The target was a phage antirepressor KilAC domain-containing protein from Bradyrhizobium.

Target sequence: MRLTPAPLHLLVAVARGARLRHVDGWFSVIKRNGDFERVHGRCVNTLIKNGLVERIDRFDWRLSDAGAAWLAANGIAAKSDKPRN

Starting minibinder sequence: SAAMTFEELLDRLRRAVRAGASYEELLALLRRYAEEAARSPDPRERRYARFARNLVNFLEREVGRLPEPERGRMAAALVEWAAEVFRRNVAEDQ

Predicted complex (target, then binder):
Amino acid sequence: MRLTPAPLHLLVAVARGARLRHVDGWFSVIKRNGDFERVHGRCVNTLIKNGLVERIDRFDWRLSDAGAAWLAANGIAAKSDKPRN
Amino acid sequence: SAAMTFEELLDRLRRAVRAGASYEELLALLRRYAEEAARSPDPRERRYARFARNLVNFLEREVGRLPEPERGRMAAALVEWAAEVFRRNVAEDQ
């Protein structure tokens, strides 16, 4: 399975600690560096349909084990072990 | 008087949301902090100014065109969420 740039960038952001939330029909992300973006539902749905993200609760989503494995299989660093600037 | 810290901004945003602050009131508070903190000699405060500016830009772009009461409701929900996230990020920086 290949991802186009937009779903791929979202998956990488979530893997690096971005908060993904669904409220009132909107998906939004807050990255750890403070960037705040609305994310189109089609982009998130691509990740959901492929099992790469999973719902935590009513609002919040996280990287799934399958998402982490996909990133690793594609040679993409998923972890952030160091403080951000 | 004393400049508002980022933690004070986050507390004031929470109180403003609970008090039913309008879209315009929330943006004004964020803009005031961002402008003052951008001039801070403390690089951490300058970084936090960027967080506040990013939230203002997002609200203006995505929320500002909505009709009332949706505009106020969405702004309050997003500001409350952002304040929760920013507070956790600040705690992790300590």
């Amino acid at each position: 399975m290949r991802l186009t740039p937009a779903p791929l960038h979202l998956l990488v952001a979530v893997a690096r600690g971005a908060r993904l939330r669904h409220v009132d029909g909107w998906f939004s992300v807050i990255k750890r560096n403070g960037d705040f973006e609305r994310v189109h539902g089609r982009c998130v749905n691509t990740l959901i349909k492929n099992g790469l993200v999973e719902r935590i609760d009513r609002f919040d989503w996280r990287l799934s084990d399958a998402g982490a494995a996909w990133l690793a299989a594609n040679g993409i660093a998923a972890k952030s072990d160091k403080p951000r600037n | 008087s004393a400049a508002m810290t980022f933690e004070e901004l986050l507390d004031r945003l929470r109180r403003a949301v609970r008090a039913g602050a309008s879209y315009e009131e929330l943006l004004a508070l964020l803009r005031r902090y961002a402008e003052e903190a951008a001039r801070s000699p403390d690089p951490r405060e300058r970084r936090y100014a960027r967080f506040a500016r990013n939230l203002v830009n997002f609200l203006e772009r995505e929320v500002g065109r909505l009709p009332e009461p949706e505009r106020g409701r969405m702004a309050a929900a997003l500001v409350e969420w952002a304040a929760e996230v920013f507070r956790r990020n600040v705690a992790e920086d300590q």

All structures and binding outcomes described here were computational predictions, and none was measured.

The E62Y/W81Y substitutions were predicted to hurt binding relative to the starting design, which served as the reference until bettered. In binder helix 3, Glu62 had lain against target Trp26 and formed a salt bridge with Arg38. In helix 4, Trp81 had covered target strand residues Arg19, Arg21, Ser28, Val29, Ile30 and Phe36. The mutant could not be placed reliably, and either the lost charge or the smaller ring may have been responsible.

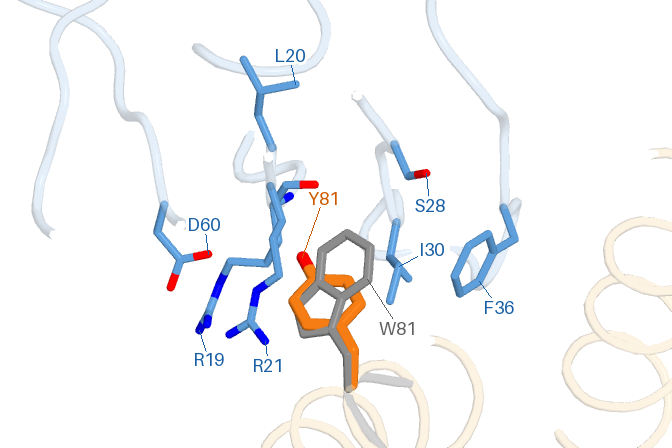
W81Y overlaid on the reference pose, with the old side chain gray, the new one orange and target residues, including Arg19, Arg21, Ile30 and Phe36, blue. Here and below, any dashes link polar atoms that lie close in one sampled model; only those that persist from model to model count as bonds in the text.

L55E/W81D likewise represented a predicted loss for binding. Binder Leu55, in helix 3, and Trp81 had both rested on target Phe36, and no dependable complex emerged without them. Burying carboxylates against this aromatic ring would presumably have been costly, even with target arginines nearby.

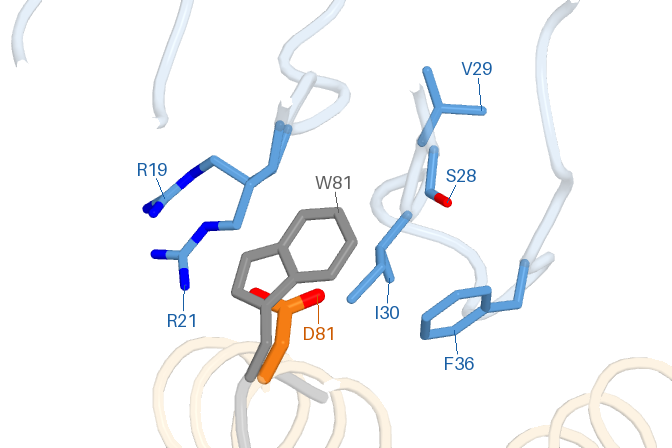
W81D overlaid on the reference pose, beside target Arg19, Arg21, Ile30 and Phe36.

The computed verdict on F86S/R88Y was essentially unchanged binding, and neither substitution was kept. In binder helix 4, Phe86 had only grazed target Ile30 and Gly34, and serine made no stable contact. Tyr88 removed a positive charge near target Arg19 but scarcely reached that residue. Target Phe36 meanwhile exchanged binder Leu78 and Trp81 for Phe51 and Asn54, so gains and losses may have cancelled.

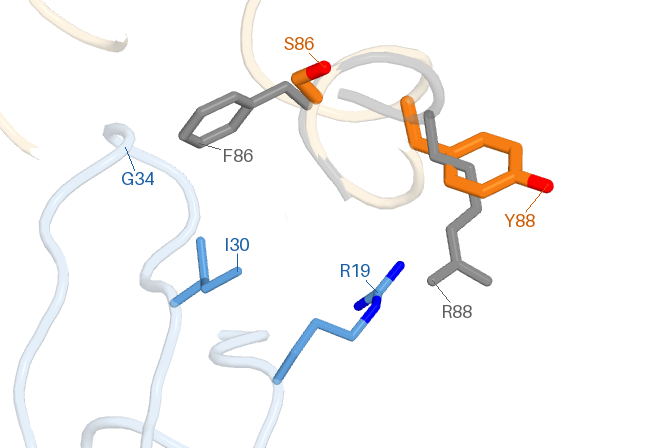
F86S/R88Y with target Arg19, Ile30 and Gly34.

In the N54I/R73K mutant, interaction with the target was expected to be disfavoured. Binder Asn54, in helix 3, had hydrogen-bonded to the backbone of target Gly34, while Arg73, in helix 4, had formed a salt bridge with target Asp24. Isoleucine lacks a polar side chain and lysine has less reach than arginine, but the mutant's uncertain placement left both explanations open.

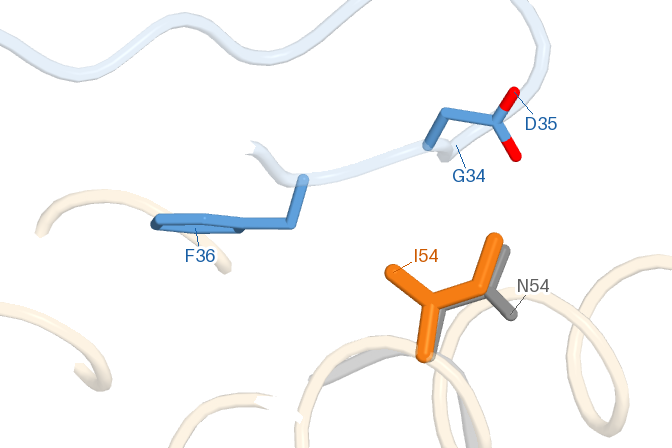
N54I superimposed on the reference pose, near target Gly34, Asp35 and Phe36.

Modelling L55F/A82L suggested poorer binding and gave no well-defined complex. Binder Leu55 and Ala82 had met target Phe36 from helices 3 and 4, respectively. Both substitutions preserved hydrophobicity, but together they may have overfilled the space around that ring.

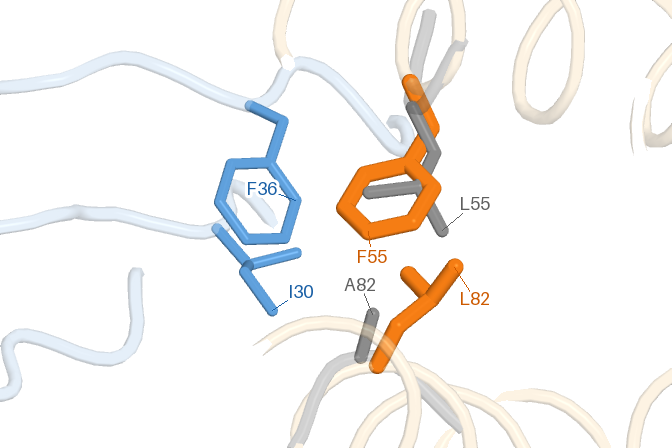
L55F/A82L superimposed on the reference pose, with target Ile30 and Phe36.

R73T yielded a binder predicted to grip the target less firmly than the reference. Threonine, short and neutral, could not reproduce the salt bridge from binder Arg73 to target Asp24. Although no reliable pose was obtained, this single substitution suggested that the pairing mattered in the starting design.

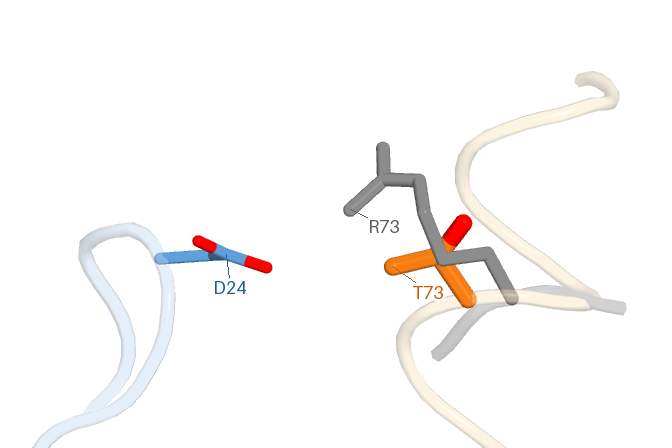
R73T beside target Asp24.

The M74R substitution hurt predicted binding. Met74, in binder helix 4, had nestled against target Asp24 and Trp26. Arginine might in principle have paired with the aspartate, but the mutant found no convincing orientation, perhaps because the tryptophan was better served by a nonpolar neighbour.

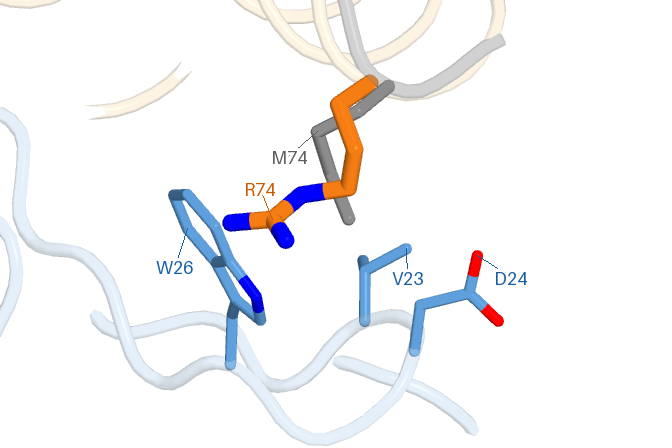
M74R overlaid on the reference pose, with target Val23, Asp24 and Trp26.

F86Y amounted to a predicted gain for binding and became the reference. Where binder Phe86 had merely brushed target Ile30 and Gly34, tyrosine packed against both and hydrogen-bonded to the Gly34 backbone. The added hydroxyl plausibly anchored the ring at a site where glycine leaves the main chain accessible. Elsewhere, binder Arg61 gained a hydrogen bond to the backbone of target Phe36 and binder Leu78 reached target Trp26, although Glu62 lost its salt bridge.

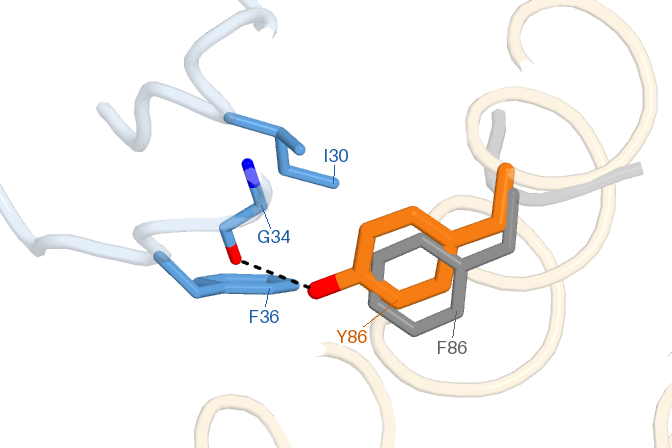
F86Y with target Ile30, Gly34 and Phe36.

For N54R/E62N, the prediction was greatly reduced binding, with no trustworthy pose. Binder Asn54 had packed against target Gly34 and bonded to its backbone, while Glu62 had contacted target Trp26 and Arg38. A long arginine may have fitted poorly so close to the target backbone, but its effect was not isolated.

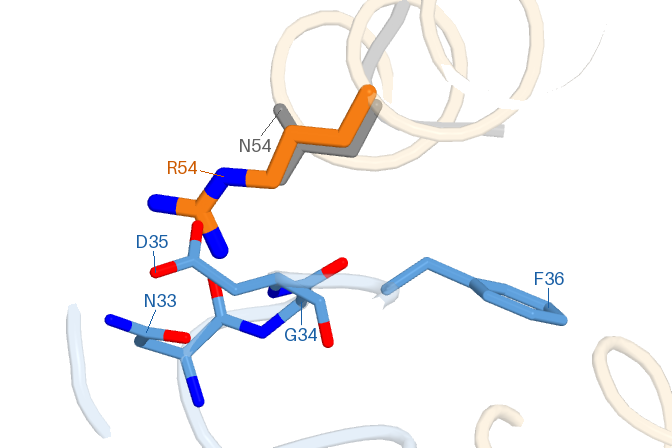
N54R placed on the reference pose, alongside target Asn33, Gly34, Asp35 and Phe36.

With L55F/A77H, the modelled interaction was strongly favoured, and both substitutions joined F86Y in the reference. Binder Ala77, in helix 4, had made no lasting contact, whereas histidine hydrogen-bonded to target Arg21 and packed against Val23 and Phe59, a mixed surface suited to a polar ring. Binder Phe55 retained the contact with target Phe36, and the Glu62 salt bridge returned as Asn54 and Arg61 lost their bonds to the target backbone. The new contacts and the earlier L55F/A82L result pointed towards His77, although neither substitution was tested alone.

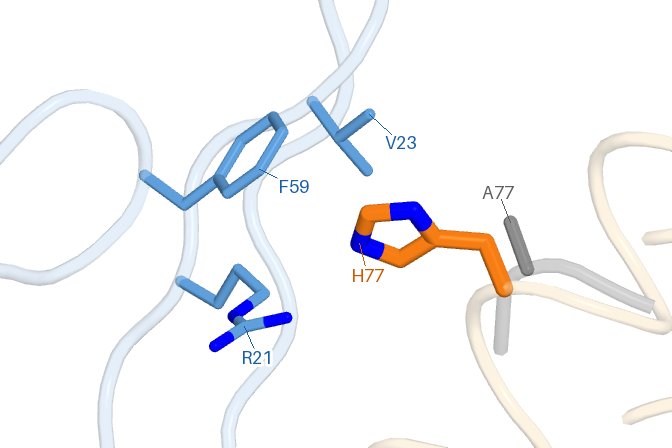
A77H with target Arg21, Val23 and Phe59.

Calculations on F58V/H77Y suggested much poorer binding. Phe58, in binder helix 3, had spanned target Phe36, Glu37 and Arg38, but valine reached only Phe36. Binder Tyr77 lay against target Arg21 and Val23, yet lacked histidine's hydrogen bond and its contact with Phe59. Either loss could have contributed, and a new bond from binder Asn54 to the target Phe36 backbone evidently did not compensate.

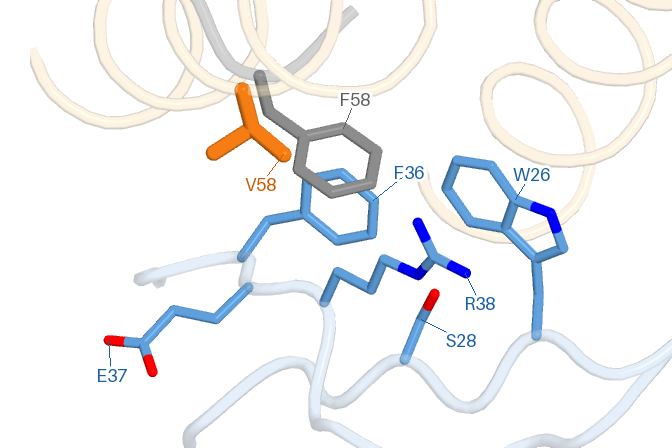
F58V among target Trp26, Phe36, Glu37 and Arg38.

A38S/N89Y produced a binder expected to hold the target more firmly, and it became the reference. Binder position 38, in helix 2, made no persistent target contact as either residue. In helix 4, Asn89 had engaged only target Arg32, whereas tyrosine extended across Arg19, Ile30, Lys31 and Arg32 and hydrogen-bonded to the backbones of Gly17, Arg19 and Ile30. This combination of ring packing and backbone bonding offered the likelier explanation, though a contribution from Ser38 could not be excluded.

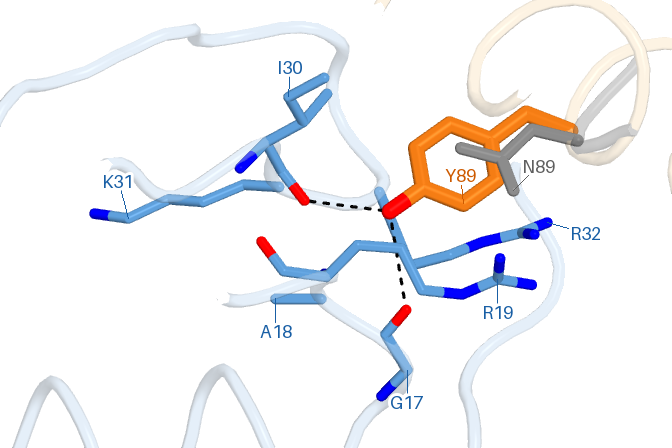
N89Y with target Gly17, Arg19, Ile30, Lys31 and Arg32.

The F51I/E62N substitutions were roughly neutral for predicted binding and were not carried forward. In binder helix 3, Ile51 kept phenylalanine's contact with target Gly34 but lost Asn33. Asn62 still lay against target Trp26 and Arg38, without the salt bridge. Compensation may have come from binder Phe58 and Leu78 reaching target Trp26, and from binder Arg73 recovering a salt bridge to target Asp24 that the reference lacked.

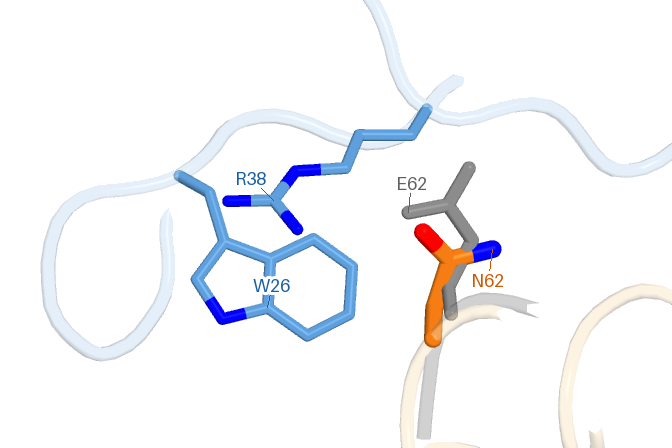
E62N beside target Trp26 and Arg38.

R61K/H77N emerged as a large predicted loss for binding. Binder Arg61, in helix 3, had only skimmed target Phe36, and lysine made no consistent contact. Binder Asn77 gave up histidine's interactions with target Arg21 and Phe59 and hardly reached Val23. This larger change in contacts suggested that polarity without the ring was insufficient.

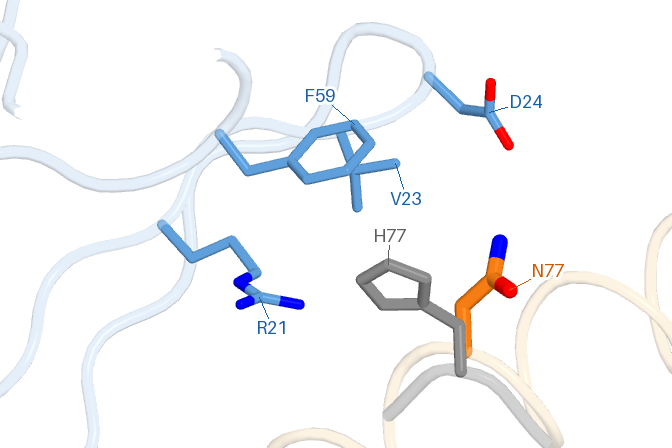
H77N with target Arg21, Val23 and Phe59.

The computed verdict on F55R was sharply reduced binding. Binder Phe55 had rested on target Phe36, and the mutant had no reliable bound arrangement. Consistent with the earlier mutant carrying glutamate here, this site appeared to need a hydrophobic side chain and to tolerate charge poorly.

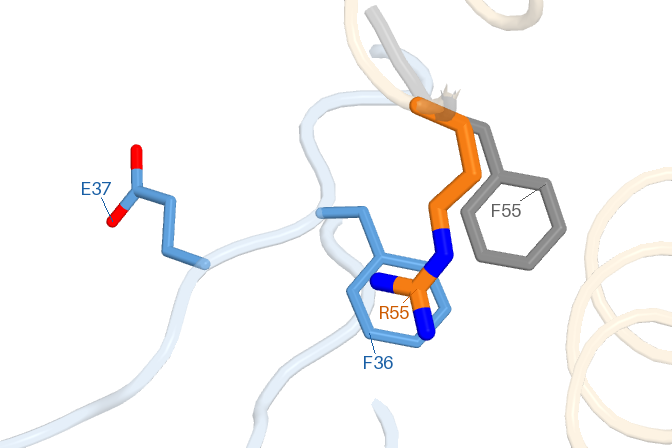
F55R overlaid on the reference pose, near target Phe36 and Glu37.

In the N54L/F58L mutant, interaction was predicted to be strongly disfavoured. Binder Asn54 had contacted target Asp35, and Phe58 had stretched along target Phe36, Glu37 and Arg38. The mutant's pose was unresolved, but placing a nonpolar group beside the aspartate and removing the broad aromatic face were both plausible costs.

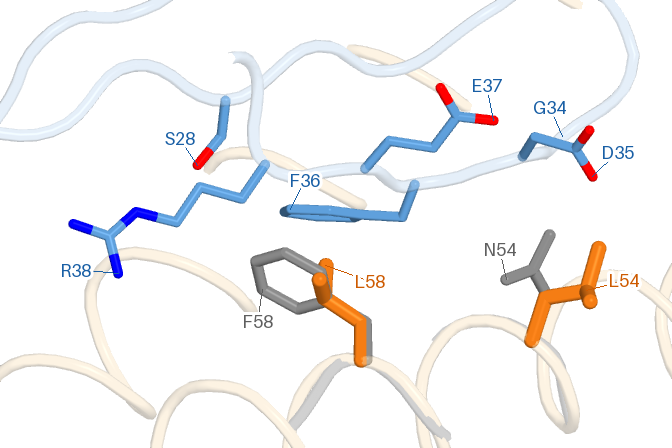
N54L/F58L superimposed on the reference pose, with target Asp35, Phe36, Glu37 and Arg38.

The best design overall therefore carried A38S/L55F/A77H/F86Y/N89Y. Its interface was modelled with confidence, and its predicted binding was far better than that of the starting design.

Final sequence: SAAMTFEELLDRLRRAVRAGASYEELLALLRRYAEEASRSPDPRERRYARFARNFVNFLEREVGRLPEPERGRMAAHLVEWAAEVYRRYVAEDQ

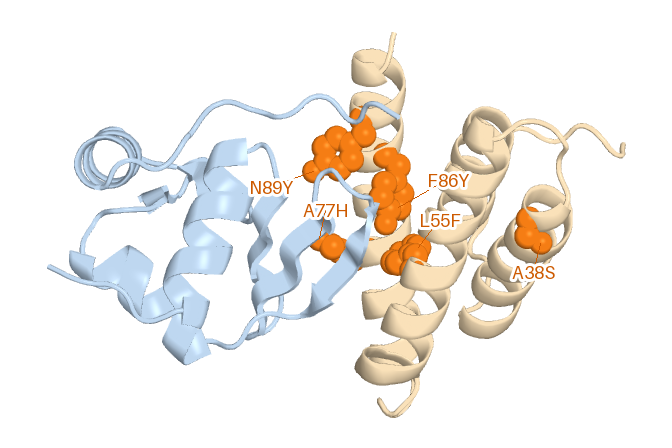
The final complex, with the target pale blue, the binder pale orange and side chains differing from the start shown as orange spheres.

Taken together, the predictions favoured a binder that laid hydrophobic side chains from helices 3 and 4 across the target's strands. Binder Phe55, Phe58, Leu78, Trp81 and the small Ala82 surrounded target Phe36, while Val63 and Met74 covered target Trp26. Improvements accompanied rings that could both pack and hydrogen-bond: histidine at binder position 77, facing target Arg21, and tyrosines at 86 and 89, reaching the target backbone. Salt bridges varied in importance, since binder Arg73 mattered in the starting design, whereas Glu62 could later be replaced alongside Phe51. The predictions argued against arginine at binder positions 55 and 74. On the less direct evidence of paired substitutions, they also disfavoured an acidic residue at 55, shrinking Phe58 or Trp81, replacing Asn54 or His77, and enlarging positions 55 and 82 together.